# Reading a minibinder interface, mutation by mutation

The target is ADP-ribose 1''-phosphate phosphatase from Dikarya.

Target sequence: MIKYIKGDLFTHTPSSRSAISIFAHACNCRGSWGGGIATVFYRKFPSAYKIYADYCSTHADDPSKLLGTTLLIPSSSSDPGNENGQKIVYVACLFTSDFYGKKKLTPGDIAANTDLSMKDLDTQLESLKEEKEIESTDQGEVVVNMPKINAGLFAVPWEITEDVLNKFNNLHINVYVVD

Starting binder: QKAIYKLFADLGFTPDEQEEILDAFFIAVRYDRGRKSSVDSLSDLNPEEIPRLFKAILAFYARQQERRALRRAQ

A model of the two together, with the target as the first chain:
């Protein structure tokens, strides 16, 4: 189920502060959070950026191998986005596009990679839920918080991504929009 | 086509993995055609799309092998 929330994603707080909050965003495969909302992820979760960038560097010979996968990163309690350890945020890096060089993907390709990376995330969250408290609805849906992914630098019309996300019925997806 | 299922079998994909790959490919085709199309099975694909599917399956296989190598190295 998708819920649209007007506000700043980075202010999201679960009702139980001991619960892990999932903050997801669409990432390139090149280790760069230098544009759009990714710059805010860089400022709020620098520990997660380091892990993401190192992960991409281990695939520098063929970054496209990351497409359709998700890297789920426990952020450091000292990261600014965790508000002095008052929140527990895991950053989900959805590898949906690689816009560097001649590897430009079609909107359809990005949608397919979104489907695959979200399936990978869903599987990882199912396993994590067995070990840790994750923010969930009363119906047991894991909460995933995100911006309008793929709509910025990757230039995919939001309705394409929305159609993909609507397939994930065991997730409660909060899409944060700013005015 | 039976050639697609033979490729899946040759690469060792489970039925669930096959469905995942096909679903993702059908998403790509639906949006690249630029209209609301009913692409839900292999018979819905045009001839030009079959070679594209072969490439997609091989790319998914390469990604999966890389993921397995990384997990083993942990």
């Amino acid at each position: 189920m998708i819920k649209y929330i007007k506000g700043d994603l980075f202010t999201h707080t679960p009702s139980s502060r001991s619960a892990i909050s999932i903050f997801a965003h669409a990432c390139n495969c090149r280790g760069s959070w230098g544009g759009g909302i990714a710059t805010v992820f860089y400022r709020k979760f620098p520990s997660a950026y380091k892990i993401y960038a190192d992960y991409c560097s281990t695939h520098a010979d063929d970054p496209s191998k990351l497409l359709g996968t998700t890297l789920l990163i426990p952020s450091s309690s000292s990261d600014p986005g965790n508000e002095n350890g008052q929140k527990i945020v895991y950053v989900a890096c959805l590898f949906t596009s690689d816009f560097y060089g001649k590897k430009k993907l079609t909107p359809g390709d990005i949608a397919a990679n979104t489907d695959l990376s979200m399936k990978d995330l869903d599987t990882q969250l199912e396993s994590l839920k067995e070990e840790k408290e994750i923010e969930s609805t009363d119906q047991g849906e894991v909460v995933v918080n995100m911006p309008k992914i793929n709509a910025g630098l990757f230039a995919v019309p939001w309705e394409i991504t929305e159609d993909v996300l609507n397939k994930f019925n065991n997730l409660h997806i909060n899409v944060y929009v700013v005015d | 086509q039976k050639a697609i299922y033979k490729l899946f079998a040759d690469l060792g994909f489970t039925p669930d993995e096959q469905e995942e790959i096909l679903d993702a490919f059908f998403i790509a085709v639906r949006y690249d055609r630029g209209r609301k199309s009913s692409v839900d099975s292999l018979s819905d694909l045009n001839p030009e799309e079959i070679p594209r599917l072969f490439k997609a399956i091989l790319a998914f296989y390469a990604r999966q092998q890389e993921r397995r190598a990384l997990r083993r190295a942990q």

Every structure and binding effect described here is a computational prediction, not a measurement.

## Along helices 2 and 3

The first step, Leu70Ile in the binder's helix 3, probably makes no difference to predicted binding. It exchanges one hydrophobic side chain for another of the same size. Neither version settles into a reliable position on the target, so there are no contacts to compare. The starting design remains the parent, meaning the best design so far and the one the next step builds on.

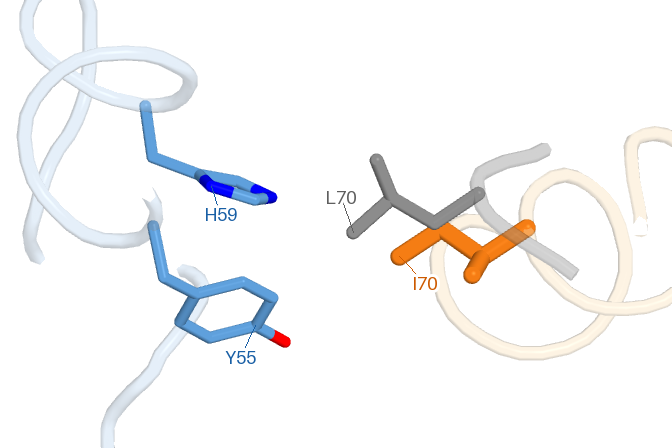
Leu70Ile, with the old side chain in gray, the new one in orange, and target residues Tyr55 and His59 in blue. In every panel, a dashed line is a polar contact in that particular model; the text follows the consensus of the predictions, so the two can differ.

As for Ala28Pro, in helix 2, the binder ends up with weaker predicted binding. Again, neither version can be placed with confidence. Proline lacks the backbone NH that helical hydrogen bonding needs, so it may disturb the helix itself. The parent stays.

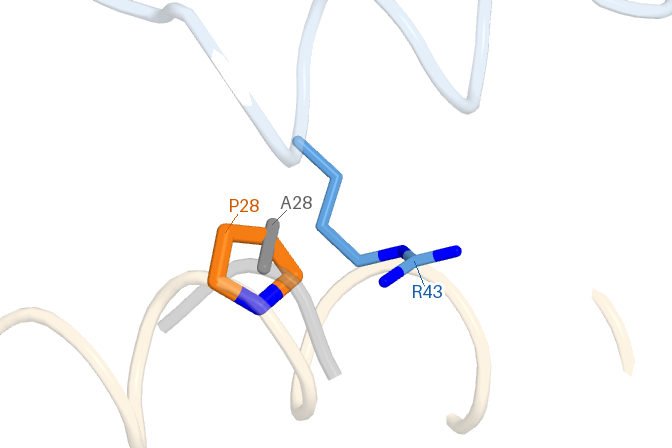
Ala28Pro, with the old binder laid onto the new pose and target Arg43 shown.

If Glu66Asn is applied to helix 3, binding is expected to go up. The binder now takes a well-defined position, in which Asn66 hydrogen-bonds to target His59 and rests against target Lys65. A short, neutral amide, able to both donate and accept hydrogen bonds, may fit here better than the longer, charged glutamate. This design becomes the parent.

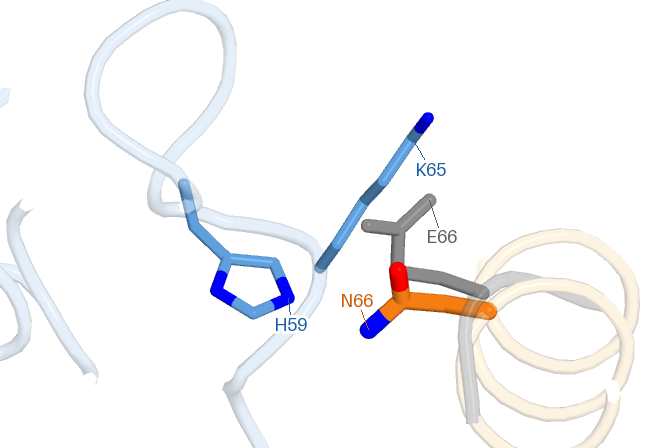
Glu66Asn with target His59 and Lys65.

Here's my read on Glu17Gln, in helix 2: probably a gain in predicted affinity. The mutation removes a negative charge while keeping the side chain's size. Neither residue makes lasting contact with the target, and elsewhere binder Arg35 loses its salt bridge to target Asp163, so the contacts do not explain the gain. Gln17 is carried forward.

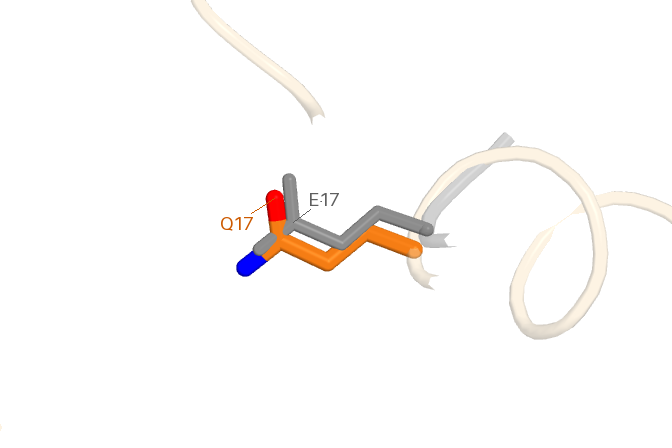
Glu17Gln, with no target residue near enough to be drawn.

## Helix 3 at target His59, Lys65 and Leu67

Arg63Ala probably impairs binding, and the predicted loss is large. In the parent, Arg63 lies against target Lys65 and Leu67 and hydrogen-bonds to the backbone of Leu67. Arginine suits this double job, with a long stem for packing and a tip that donates hydrogen bonds. Alanine offers neither, which may be why the mutant has no dependable binding position. Arg63 stays.

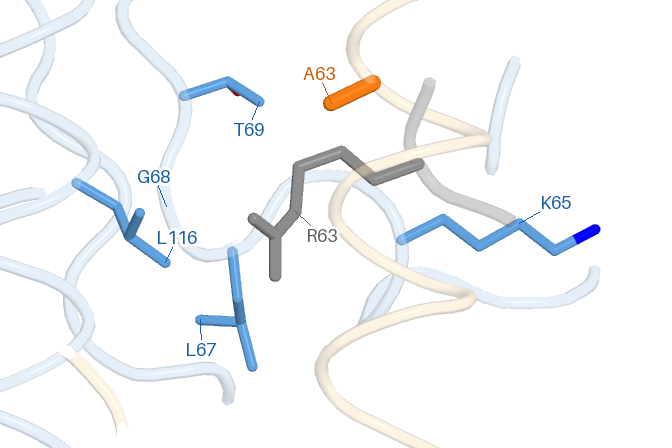
Arg63Ala with target Lys65, Leu67, Gly68, Thr69 and Leu116.

As for Asn66His, the binder ends up binding far worse in the prediction. The parent's Asn66 engages target His59 and Lys65, whereas the histidine version cannot be placed reliably. Histidine can also form hydrogen bonds, but its ring is bulkier and presents its polar atoms differently. Size and geometry therefore seem to matter here as well as polarity. The parent keeps Asn66.

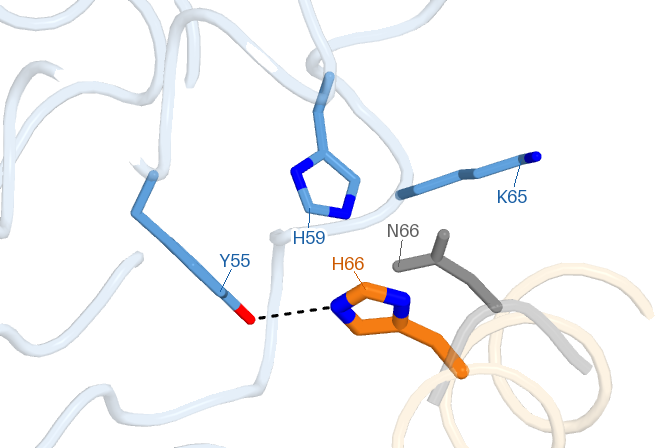
Asn66His with target Tyr55, His59 and Lys65.

## Helix 2 at target Thr106

With Asp32Ala applied to the binder, binding is predicted to go down. Asp32 touches target Thr106 and hydrogen-bonds both to it and to the backbone of target Gly108, although it sits near the like charge of target Asp109. Ala32 has no stable partner, and binder Ala28 also loses contact with Gly108.

Elsewhere, binder Asp23 gains a salt bridge to target Lys119, while binder Arg35 meets target Ile160 and pairs with target Asp163. These additions apparently cannot make up for the aspartate's hydrogen bonds. The mutation is dropped.

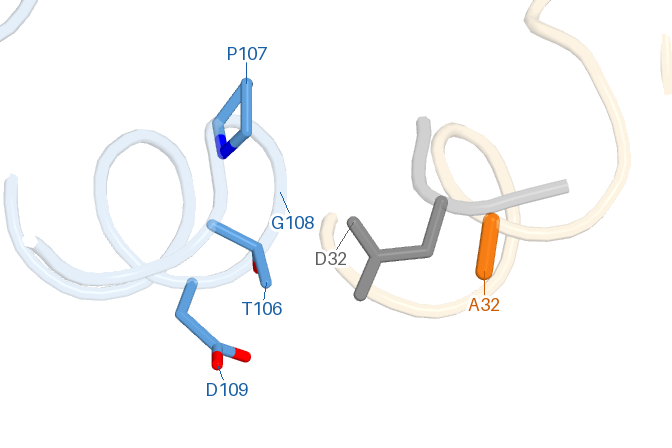
Asp32Ala with target Thr106, Pro107, Gly108 and Asp109.

## The contact face of helix 3

My read on Leu70Lys is a large predicted loss of affinity. Leu70 sits against the rings of target Tyr55 and His59, a natural setting for a branched hydrocarbon. With lysine, the binder no longer finds a clear position. A likely reason is that the charged amine prefers water and is costly to tuck against this patch. Leu70 remains.

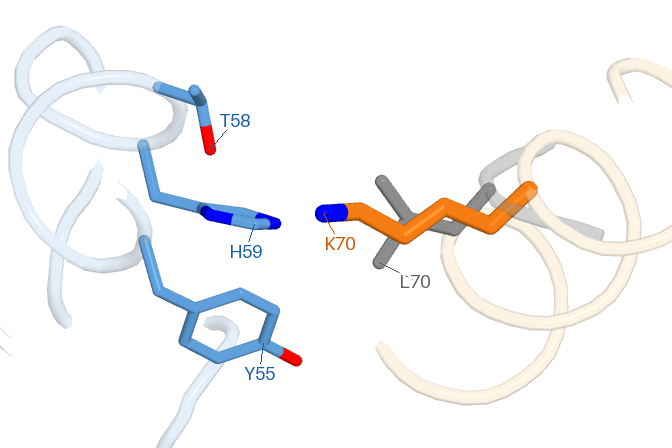
Leu70Lys with target Tyr55, Thr58 and His59.

Arg63Glu probably weakens modelled binding severely. Where arginine lies along target Lys65 and Leu67, glutamate leaves the binder's placement uncertain. It is shorter, oppositely charged and unable to donate a hydrogen bond to a backbone carbonyl. Since neutral alanine also fares badly, losing arginine's contacts is a simpler explanation than charge reversal alone. The parent is unchanged.

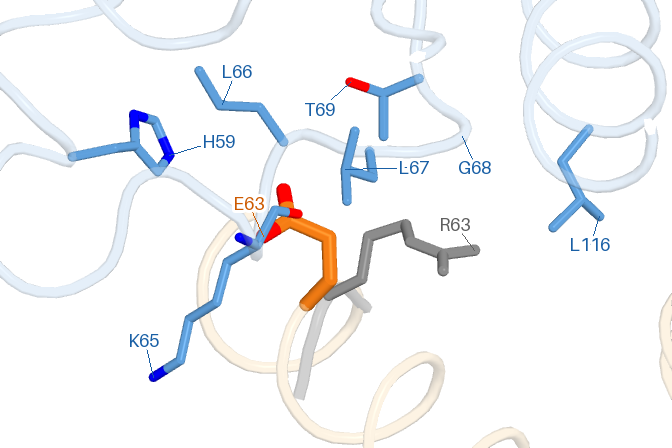
Arg63Glu with nearby target residues, including Lys65, Leu67 and Leu116.

As for Arg67Phe, the binder ends up with much weaker computed binding. Binder Arg67 forms a salt bridge with target Asp120, and the mutant has no trustworthy bound arrangement. Phenylalanine supplies bulk but no positive charge, which suggests that the pairing with the carboxylate is what counts. Arg67 is retained.

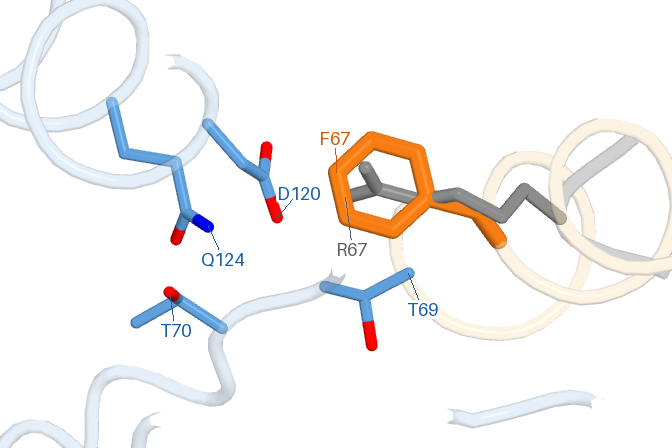
Arg67Phe with target Thr69, Thr70, Asp120 and Gln124.

## Helix 2 from target Gly108 to Lys119

If Ala28Lys is applied, predicted binding goes up. Ala28 touches only target Gly108. Lysine keeps that contact and extends to target Asp109, lying against it and forming a salt bridge. Binder Tyr31 also gains contact with target Ala111, while binder Arg52 gives up its own bridge to Asp109. The acid thus changes partners, and the benefit may come from one that packs as well as pairs. Lys28 joins the parent.

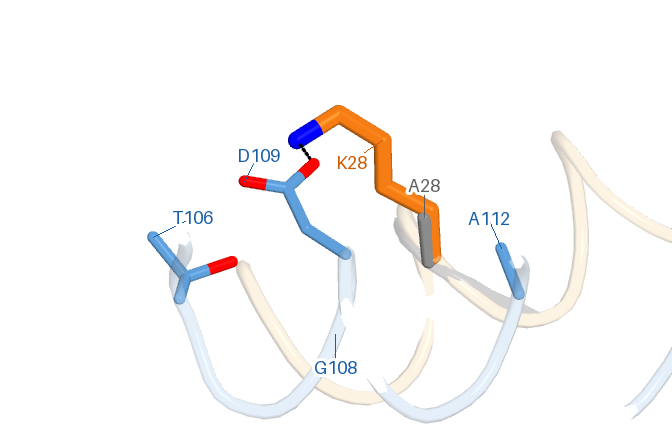
Ala28Lys with target Thr106, Gly108, Asp109 and Ala112.

Here's my read on Lys28Asn: probably a steep fall in modelled affinity. Asparagine is short and neutral, so it cannot reproduce lysine's salt bridge to target Asp109, and the binder's position becomes uncertain. Yet alanine supports a defined complex without that bridge. Asparagine may carry a further cost because, like proline though less severely, it suits a helix poorly. Lys28 stays.

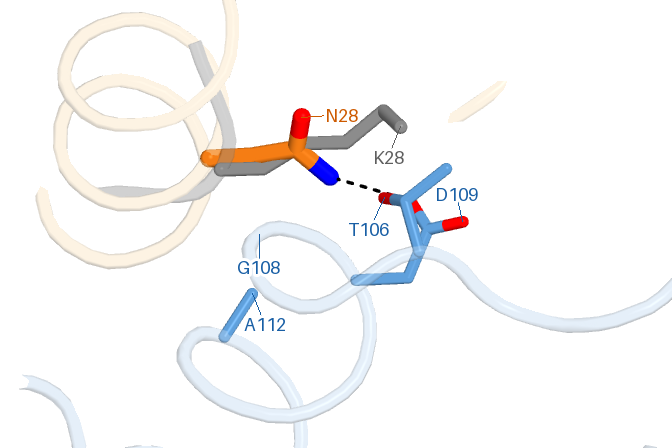
Lys28Asn with target Thr106, Gly108, Asp109 and Ala112.

Glu20His probably impairs binding, according to the prediction. Glu20 rests against target Leu116 and Lys119, while histidine keeps only the Lys119 contact. Binder Ala24 gains a contact with target Ala112, apparently too little to compensate. Glutamate's flexible stem may follow this surface better than a ring does, and its charge may suit the nearby lysine even without a salt bridge. The parent keeps Glu20.

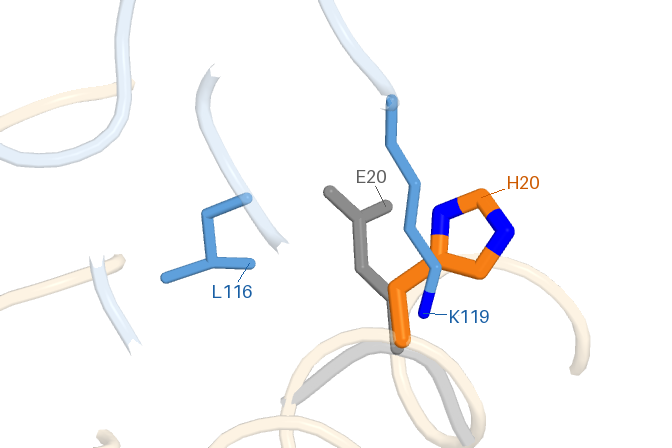
Glu20His with target Leu116 and Lys119.

## The hydrophobic side chains of helix 3

As for Phe60Arg and Leu70Ile, made together, the binder ends up with far weaker predicted binding. Phe60 lies against target Leu116, whereas Arg60 only grazes target Gly68. Ile70 keeps leucine's contacts with target Tyr55 and His59.

Lost hydrophobic packing at position 60 is a plausible cause, but this step does not isolate it. The earlier neutral result for Leu70Ile comes from a binder with no defined position, so it cannot clear that mutation here. Neither is kept.

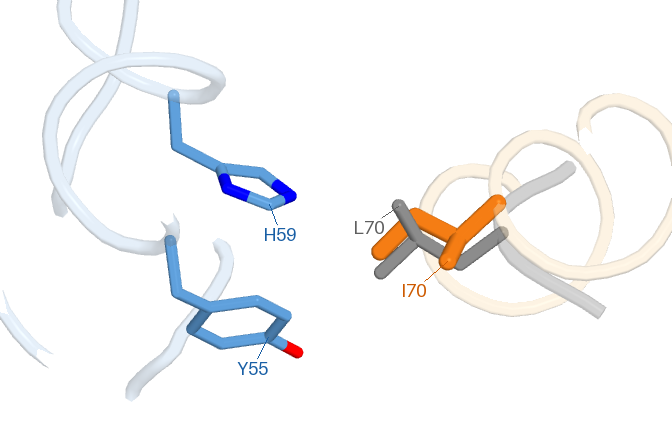
Leu70Ile from the paired step, with target Tyr55 and His59.

## Helix 2 and its neighbouring segments

If Asp32Asn and the loop mutation Ser37Ala are applied together, binding is expected to drop sharply. Asparagine removes the like charge beside target Asp109, but it also loses the hydrogen bond to target Thr106 and finds no lasting replacement. Position 37 has no consistent target contact in either form. The result agrees with Asp32Ala in favoring aspartate, although an effect of Ser37Ala on the loop cannot be excluded. Both are discarded.

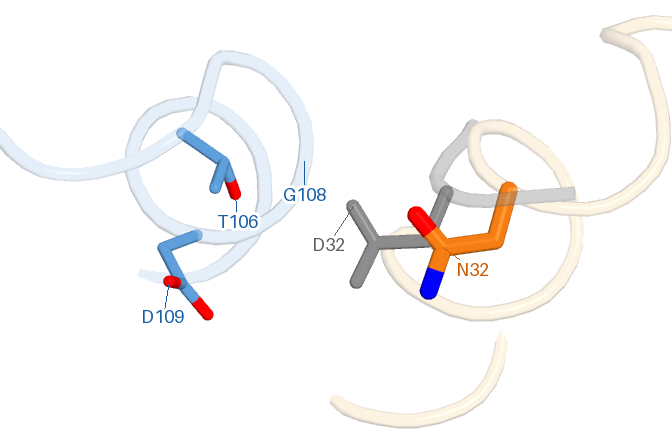
Asp32Asn with target Thr106, Gly108 and Asp109.

My read on Ala3Pro with Asp23Glu is a likely gain in computed affinity. Position 3, in helix 1, makes no sustained contact before or after. In helix 2, Asp23 only brushes target Lys119, while Glu23 forms salt bridges with target Lys119 and Lys167 and lies against the latter.

An extra methylene seems to bring the same charge within reach of the lysines, despite the like charge of target Asp115 nearby. That is an appealing explanation, but Pro3 could contribute through the fold, so the gain belongs to the pair. Both enter the parent.

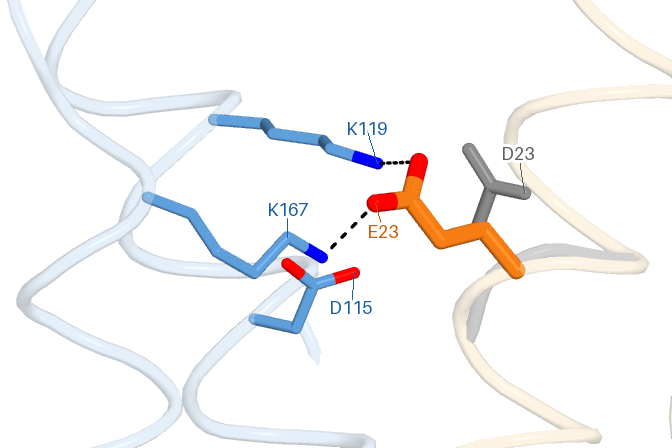
Asp23Glu with target Asp115, Lys119 and Lys167.

## Helix 3 at the backbone of target Leu67

Arg63Leu probably impairs predicted binding by a wide margin. Leucine could in principle mimic some of arginine's packing against target Lys65 and Leu67, but its side chain cannot hydrogen-bond to the Leu67 backbone. As with alanine and glutamate, no convincing complex emerges. The site appears to need both reach and a hydrogen-bond donor, and Arg63 stays.

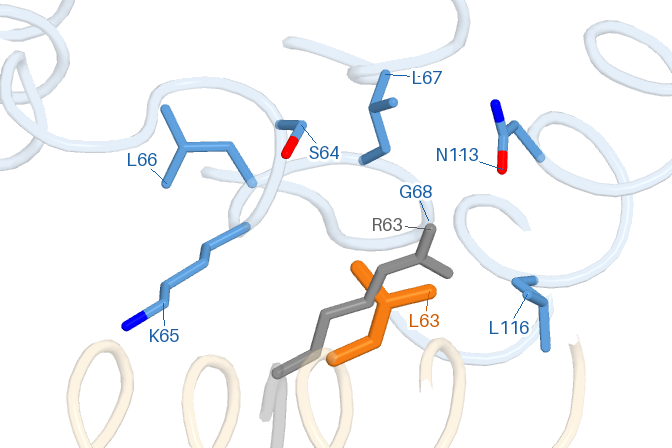
Arg63Leu with nearby target residues, including Lys65, Leu67, Asn113 and Leu116.

## What this target wants from a binder

The best design overall carries Ala3Pro, Glu17Gln, Asp23Glu, Ala28Lys and Glu66Asn. It is predicted to bind far better than the starting design, and its interface is modelled with confidence.

Final binder: QKPIYKLFADLGFTPDQQEEILEAFFIKVRYDRGRKSSVDSLSDLNPEEIPRLFKAILAFYARQQNRRALRRAQ

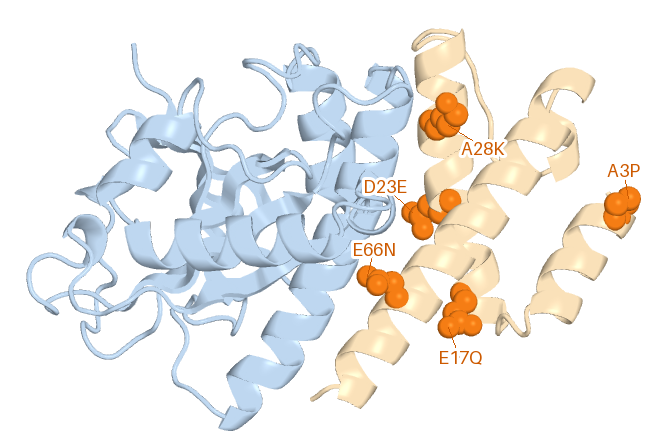
The whole final complex, with the target in pale blue, the binder in pale orange, and side chains that differ from the start as orange spheres.

On binder helix 3, the predictions favor arginine at 63 to reach the backbone of target Leu67, a compact asparagine at 66 for target His59, and a positive arginine at 67 for target Asp120. Hydrophobic residues flank this polar group: Leu70 against target Tyr55 and His59, and Phe60, never changed alone, against target Leu116.

On helix 2, they favor charged side chains of suitable length: Glu20 along target Leu116 and Lys119, Lys28 paired with target Asp109, and Asp32 hydrogen-bonded to target Thr106. Glu23, tested only alongside Pro3, bridges to target Lys119 and Lys167. Binder Ala24, Ile27 and Tyr31 add packing, and Tyr31 and the loop's Arg35 engage target Asp163, but no step varies these positions.

The predictions argue against trading Arg63 or Arg67 for side chains that cannot donate hydrogen bonds, and against histidine at 20 or 66, lysine at 70, poor helix formers at 28, or removing the carboxylate at 32. They also favor Gln17, which has no steady target contact, so the visible interface accounts for only part of a design's predicted binding.